The target was the catalytic subunit of molybdopterin synthase, an enzyme that helps make the molybdenum cofactor. Its site combined helices, strands and loops, with nonpolar and aromatic side chains lying among glutamates and lysines.

Target sequence: MEVLIKIKDTITVQEALDFIHTPECGGEVIFAGTVRNHTKQQPVTKLFYECYEEMALLEMHKIAQQVQEKWDVKKLAMLHAIGDKYPGELAVVIAVSSAHRGIAFDACEYTIDTLKETVPIWKKEFFDVEI

Starting minibinder, 94 residues: GPLKEAKEYFEAKDPSEDEDKAIEILKEALGIDKEEIAEKIAKLKEIKDEEEMKELFKEIIDDLKKEGYKPEELLVALAFFVKMKKAKGFKGFQ

Predicted complex (target, then binder):
């Protein structure tokens, strides 16, 4: 299994798609996590993402190893944003390619669920933003 | 070695929910000798709010980094935190 794992200010769906796209796979699943404009009925004007990058990257690579042990995934991308993110912007992209779609859906869901549970990326919510 | 054994304990699928045992295992595995850090680790047991628990853990990791702990040692602390979080029924970082 080939992996692309990055934490950076700006992420794109296209970078993840370009990495996972391969003629040997007929199943491609992409999850795009975006910033919502509210949390628990409170309007959100931005989120701030921060992490200890080395620690977070090591944990993301551990998730990739777990995926490889569970499924015949060919390629897996995990891209996570850091810094200020505004409503509608990308916070996370998970992309999976496999021979058929069933594995890609299962592995994608496991990856995003586990990332949110175990990867130490803290988000801070803001309700007022000055420009 | 003792770091690997501690990590395996925290990641075990058998749900031991003895918080005091988990705290002592972490302190021993990392050689925690600073009272301020030990007190923060013990306080995780008392936290009822998920966001407050995540902020306290961030403080603990900051303190461990300042004391010169290596990334593999910080990952043992992460495994401990995930175990403590699950014992309280909390869902995750995000």
């Amino acid at each position: 299994m080939e992996v692309l794992i990055k934490i950076k200010d700006t992420i794109t769906v296209q970078e993840a798609l370009d990495f996972i796209h391969t003629p040997e796979c007929g199943g491609e699943v992409i999850f795009a996590g975006t910033v919502r404009n509210h949390t628990k009925q409170q309007p959100v004007t931005k989120l701030f993402y921060e992490c200890y990058e080395e620690m977070a990257l090591l944990e993301m690579h551990k998730i990739a190893q777990q995926v490889q042990e569970k499924w015949d995934v060919k390629k897996l991308a995990m891209l996570h944003a850091i810094g200020d993110k505004y409503p509608g912007e990308l916070a996370v992209v998970i992309a999976v390619s496999s021979a058929h779609r069933g594995i890609a859906f299962d592995a994608c869901e496991y990856t995003i669920d586990t990332l949110k549970e175990t990867v130490p990326i803290w988000k801070k919510e803001f309700f007022d933003v000055e420009i | 070695g003792p770091l690997k054994e501690a990590k395996e304990y925290f990641e075990a699928k058998d749900p031991s929910e003895d918080e005091d045992k988990a705290i002592e295992i972490l302190k021993e595995a990392l050689g925690i000798d600073k009272e301020e850090i030990a007190e923060k680790i013990a306080k995780l047991k008392e936290i009822k709010d998920e966001e407050e628990m995540k902020e306290l853990f961030k403080e603990i990791i900051d303190d461990l980094k300042k004391e010169g702990y290596k990334p593999e040692e910080l990952l043992v602390a992460l495994a401990f935190f995930v175990k403590m979080k699950k014992a309280k029924g909390f869902k995750g970082f995000q």

All structures were computed, and each swap's effect was inferred from the predicted interface rather than measured.

Initially, binder helix 4 lay against target Tyr52 and Trp122, helix 5 crossed target Met55, Leu58 and Pro120, and the terminal loop followed the target from Lys116 to Trp122. Each round altered the best binder so far, called the baseline, and its swaps were carried forward only if the prediction improved.

In round 1, the Phe57→Asn and Lys91→His variant was assessed, and its predicted binding was weaker than the baseline's. Binder Phe57 in helix 4 had rested on target Trp122, while loop residue Lys91 only grazed target Glu117. Losing the aromatic contact may have mattered, but the variant could not be placed reliably.

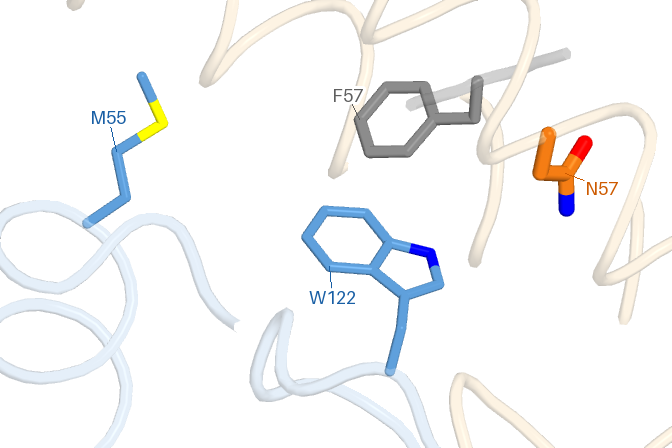
Phe57→Asn is shown near target Met55 and Trp122, with the old side chain gray, the new one orange and target residues blue. Here and below, any dashes link polar atoms that lie close in one sampled model; the discussion ignores those that don't recur across predictions.

In round 2, the Lys54→Arg and Val82→Arg variant seemed, in the prediction, to bind about as strongly as the baseline. Binder Arg54 in helix 4 added packing on target Trp122. In helix 5, Arg82 gained a salt bridge to target Glu59 and a hydrogen bond to the target's Thr118 backbone. Binder Ile61 lost contact with target Met55, perhaps offsetting these gains.

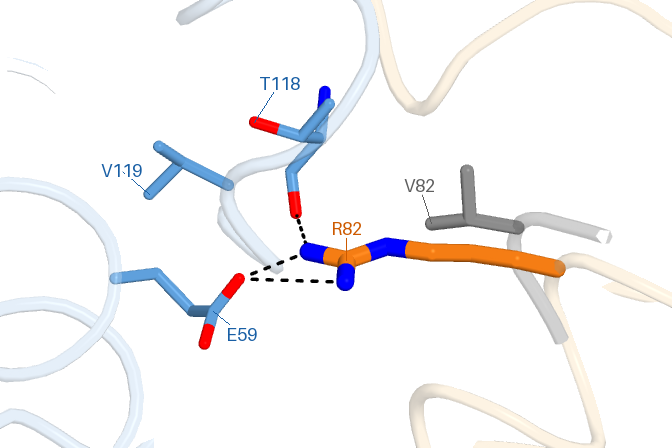
Val82→Arg is shown with target Glu59, Thr118 and Val119.

Round 3 combined Phe57→Pro, Leu78→Phe and Lys85→His, and its computed classification was affinity-neutral. In helix 5, Leu78 had touched target Glu59 and Pro120, whereas the larger Phe78 spanned target Met55, Thr118, Val119, Pro120 and Trp122. However, binder position 57 let go of target Trp122, and position 85 lost its hydrogen bond to the target's Glu117 backbone. Gains and losses may have cancelled.

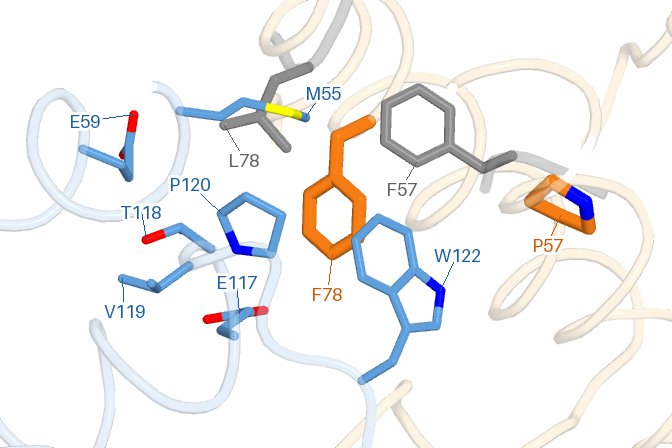
Leu78→Phe and Phe57→Pro are shown with target residues including Met55, Pro120 and Trp122.

With Leu78→Lys and Gly92→Glu in round 4, the modelled interaction was severely undermined. No dependable pose emerged. Loop residue Gly92 had hardly touched the target, so a plausible cause was the cost of burying a charge where binder Leu78 had met target Pro120.

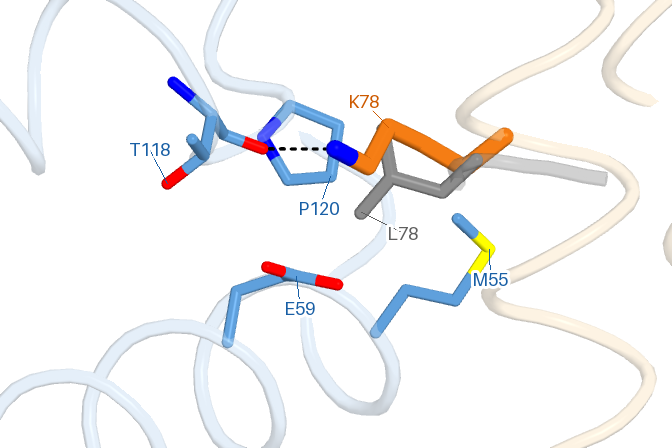
Leu78→Lys is shown with target Met55, Glu59, Thr118 and Pro120.

In round 5, the predicted effect of Asp62→Pro, Leu74→Phe and Lys86→Gln was a large reduction in binding. The original residues had, respectively, hydrogen-bonded to target Tyr52, packed against target Met55 and paired with target Glu117. Proline could also have distorted helix 4, but the variant's placement was too uncertain to tell.

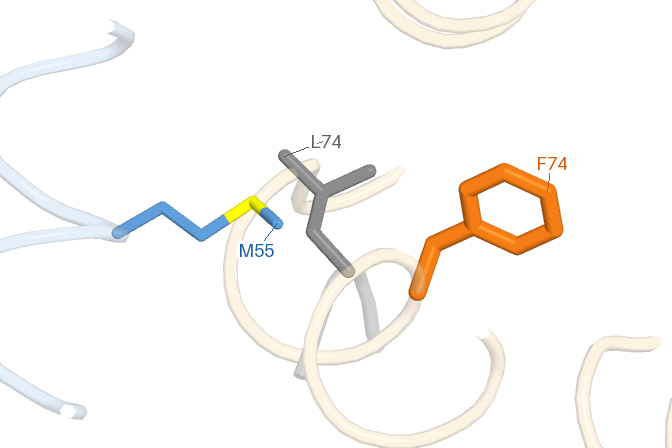
Leu74→Phe is laid onto the earlier design's pose beside target Met55.

In round 6, the Leu78→Val, Val82→Gln and Gln94→Asp variant was predicted to bind less favorably than the baseline. The helix 5 swaps may have loosened packing on target Pro120 and Thr118, and the shorter terminal aspartate may have missed Gln94's hydrogen bond to target His80. No trustworthy pose was available to check either idea.

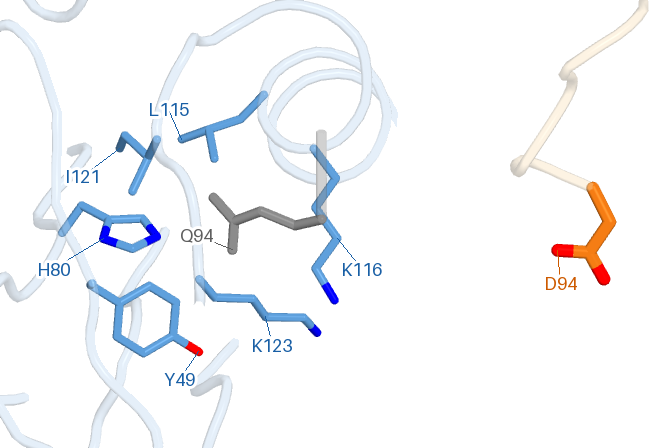
Gln94→Asp is laid onto the earlier design's pose near target His80, Lys116 and Ile121.

Round 7 assessed Glu19→Met, whose predicted binding was on par with the baseline's. Neither side chain at this helix 2 position made lasting contact with the target, which probably explained the indifference.

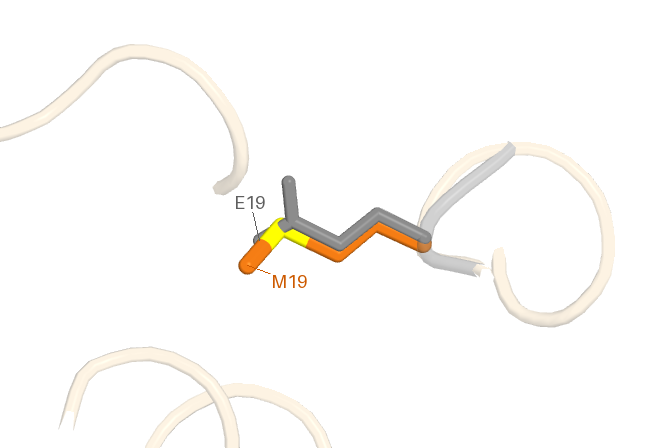
Glu19→Met is shown with no target residue close enough to draw.

In round 8, the Leu75→Trp, Phe93→Trp and Gln94→Asp variant appeared in modelling to bind far less strongly than the baseline. Binder Leu75 in helix 5 had touched target Leu58, and Phe93 in the loop had nestled against target Thr118, Val119, Pro120 and Trp122. Tryptophan may have been too bulky at either position, though the complex could not be modelled with confidence.

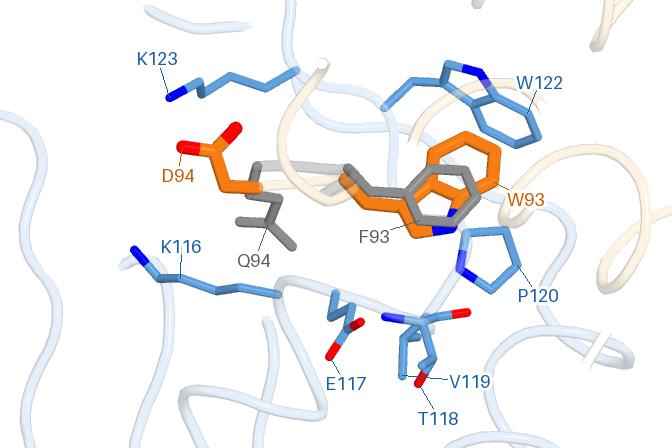
Phe93→Trp and Gln94→Asp are shown with target residues including Lys116, Pro120 and Trp122.

Round 9 brought Glu11→Leu, Lys65→Ile and Leu78→Phe, together computed to be affinity-enhancing. In helix 1, position 11 traded a salt bridge with target Lys62 for packing on target Thr118. In helix 4, Ile65 preserved contact with target Tyr52. Binder Phe78 reached target Tyr52, Met55, Pro120 and Trp122, neighbors well suited to an aromatic ring. New salt bridges also formed, including binder Lys7 with target Glu59. No swap could be credited alone, and all three entered the baseline.

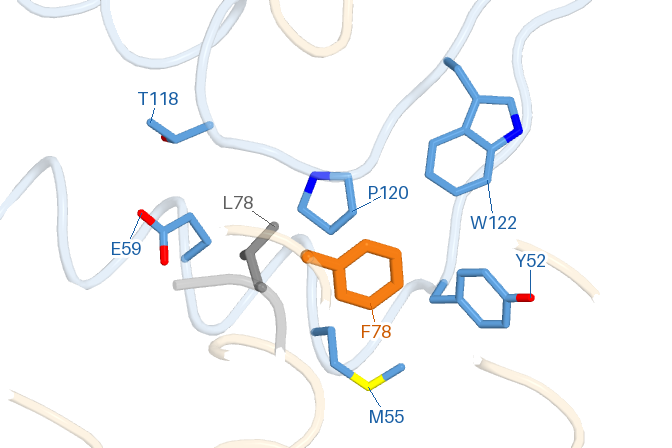
Leu78→Phe is shown with target Tyr52, Met55, Pro120 and Trp122.

Owing to Glu50→Lys and Phe78→Leu in round 10, the predicted interaction was greatly weakened. The restored leucine no longer reached target Tyr52 or Trp122. Binder position 50 in helix 4 had no stable contact either way, making the missing ring the likelier cause, although the charge reversal could have contributed.

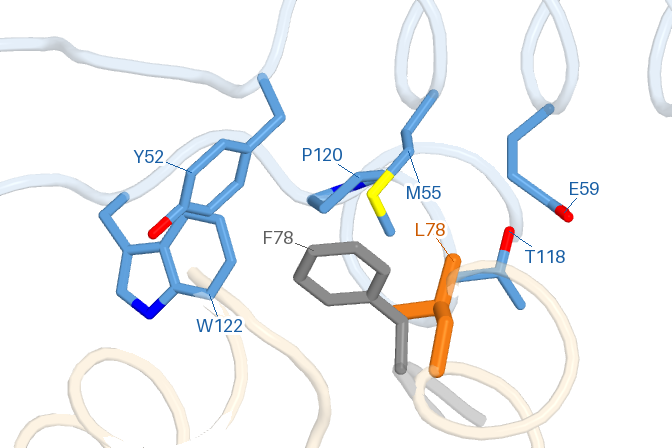
Phe78→Leu is shown with target Tyr52, Met55, Pro120 and Trp122.

In round 11, the effect of Phe93→Met on predicted binding was an improvement. Methionine kept the ring's packing partners and the backbone hydrogen bond to target Lys116, while adding another to target Glu117. Its flexible side chain may have let the loop settle more snugly. Met93 joined the baseline.

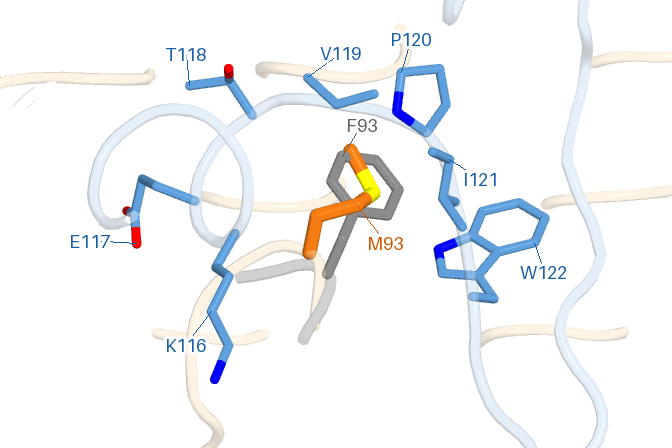
Phe93→Met is shown with target Lys116 through Trp122.

In round 12, the Lys58→Val and Leu75→Glu variant was computed to bind far less favorably than the baseline. Position 58 in helix 4 lost its salt bridge to target Glu50. Binder Leu75 had by then packed against target Met55, Leu58, Glu59 and Lys62. Glutamate retained only the Met55 packing and, despite pairing with target Lys62, sat near the like-charged target Glu59.

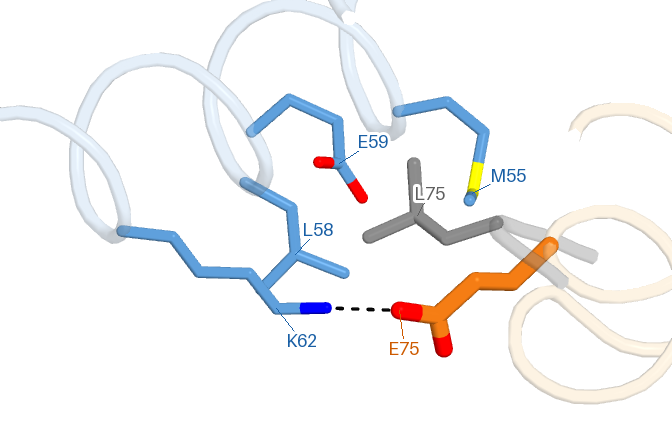
Leu75→Glu is shown with target Met55, Leu58, Glu59 and Lys62.

Round 13 assessed Leu75→Glu alone, and its predicted binding was far weaker than the baseline's. The glutamate made the same contacts, while binder Glu72 lost its own bridge to target Lys62. This swap was thus sufficient for a large loss, probably because a new salt bridge could not repay the lost packing and added repulsion.

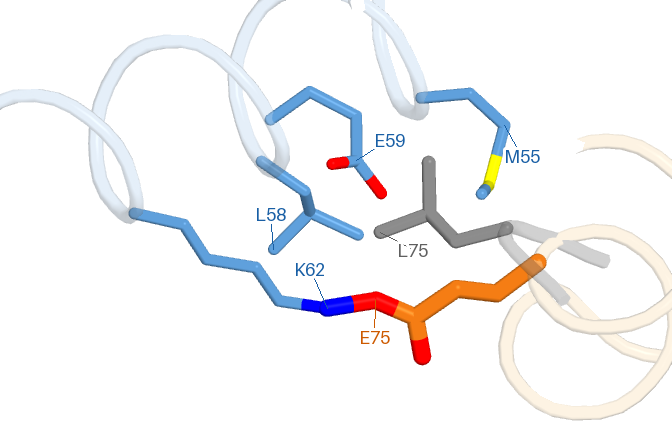
Leu75→Glu is shown beside target Met55, Leu58, Glu59 and Lys62.

In round 14, the Ile65→Trp and Met93→Phe variant seemed, by computation, to bind much less strongly than the baseline. Binder position 65 shifted from target Tyr52 to Met55, and binder Asp62 lost its hydrogen bond to that tyrosine. The restored Phe93 lacked the backbone bond to target Glu117, so both swaps may have contributed.

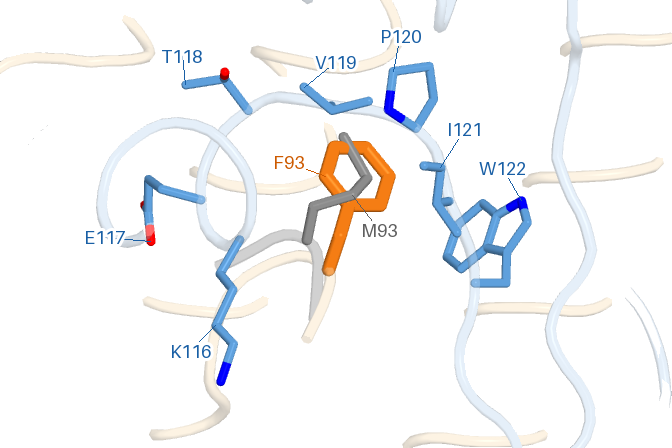
Met93→Phe is shown with target Lys116 through Trp122.

Round 15 paired Lys54→Arg with Phe81→Tyr, and the prediction classed the pair as affinity-enhancing. Both positions, in helices 4 and 5, stayed against target Trp122. Arginine added a hydrogen bond to the target's Lys123 backbone, and binder Glu51 gained a salt bridge to target Lys124. Arginine's reach may have helped, but it had also been present in the neutral round 2, so the credit belonged to the pair. Both swaps were kept.

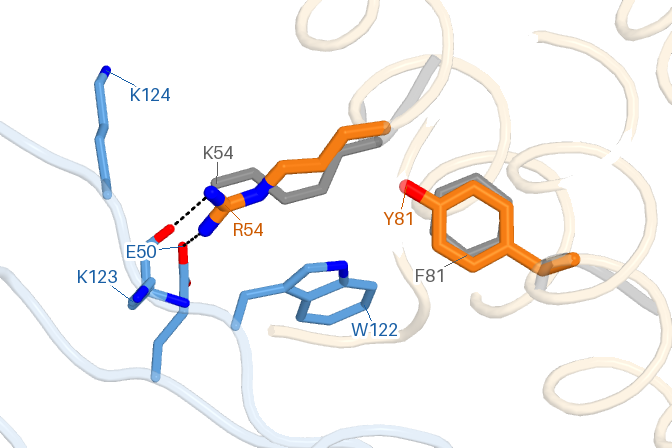
Lys54→Arg and Phe81→Tyr are shown with target Glu50, Trp122, Lys123 and Lys124.

With Leu11→Ser and Gln94→Leu in round 16, the modelled interaction was sharply undermined. The small, polar serine lost leucine's contact with target Thr118. Binder Leu94 could not replace the hydrogen bond to target His80 and instead lay against target Val119, Pro120 and Trp122. Meanwhile, binder Met93 lost its backbone bond to target Lys116, suggesting an unsettled loop.

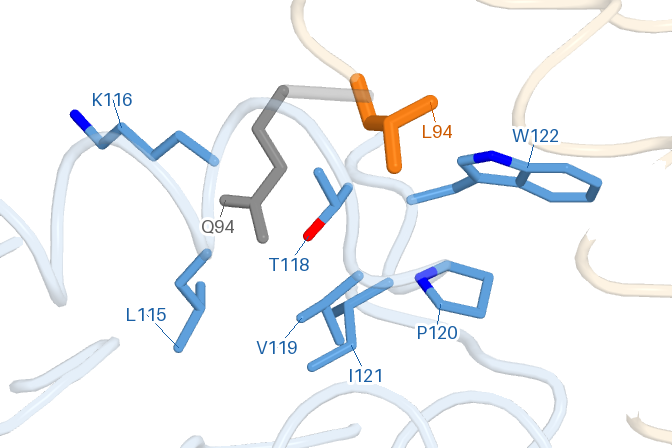
Gln94→Leu is shown with target residues including Lys116, Val119, Pro120 and Trp122.

The best design was that of round 15, carrying Glu11→Leu, Lys54→Arg, Lys65→Ile, Leu78→Phe, Phe81→Tyr and Phe93→Met. Its interface was modelled with confidence, and its predicted binding was far better than at the start.

Final sequence: GPLKEAKEYFLAKDPSEDEDKAIEILKEALGIDKEEIAEKIAKLKEIKDEEEMRELFKEIIDDLIKEGYKPEELLVAFAFYVKMKKAKGFKGMQ

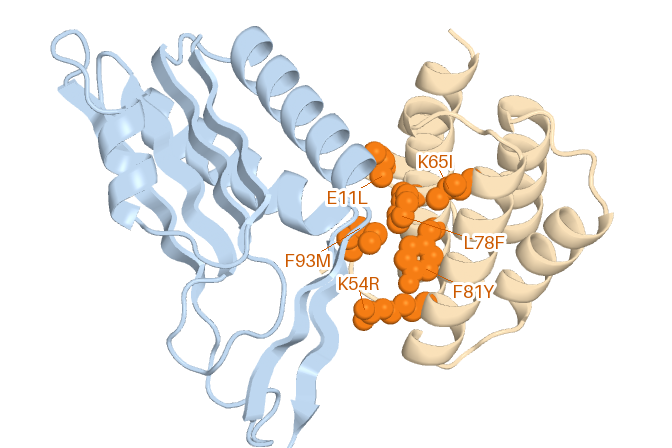
The whole final complex is shown with the target pale blue, the binder pale orange and side chains that differ from the start as orange spheres.

Against this target, the predictions favored a nonpolar center: leucine at binder position 75 against target Met55 and Leu58, phenylalanine at 78 reaching target Tyr52 and Trp122, and flexible methionine at 93, with its backbone bonded to target Lys116 and Glu117. Support for the surrounding positions came only from combined swaps. These favored aliphatic side chains at binder 11 and 65, arginine at 54 with tyrosine at 81, and retention of the polar links from binder Lys58, Asp62 and Gln94 to target Glu50, Tyr52 and His80. The clearest thing to avoid was glutamate at binder 75. Less certainly, the predictions also disfavored smaller or charged residues at 78, tryptophan at 65, 75 or 93, and proline at 62.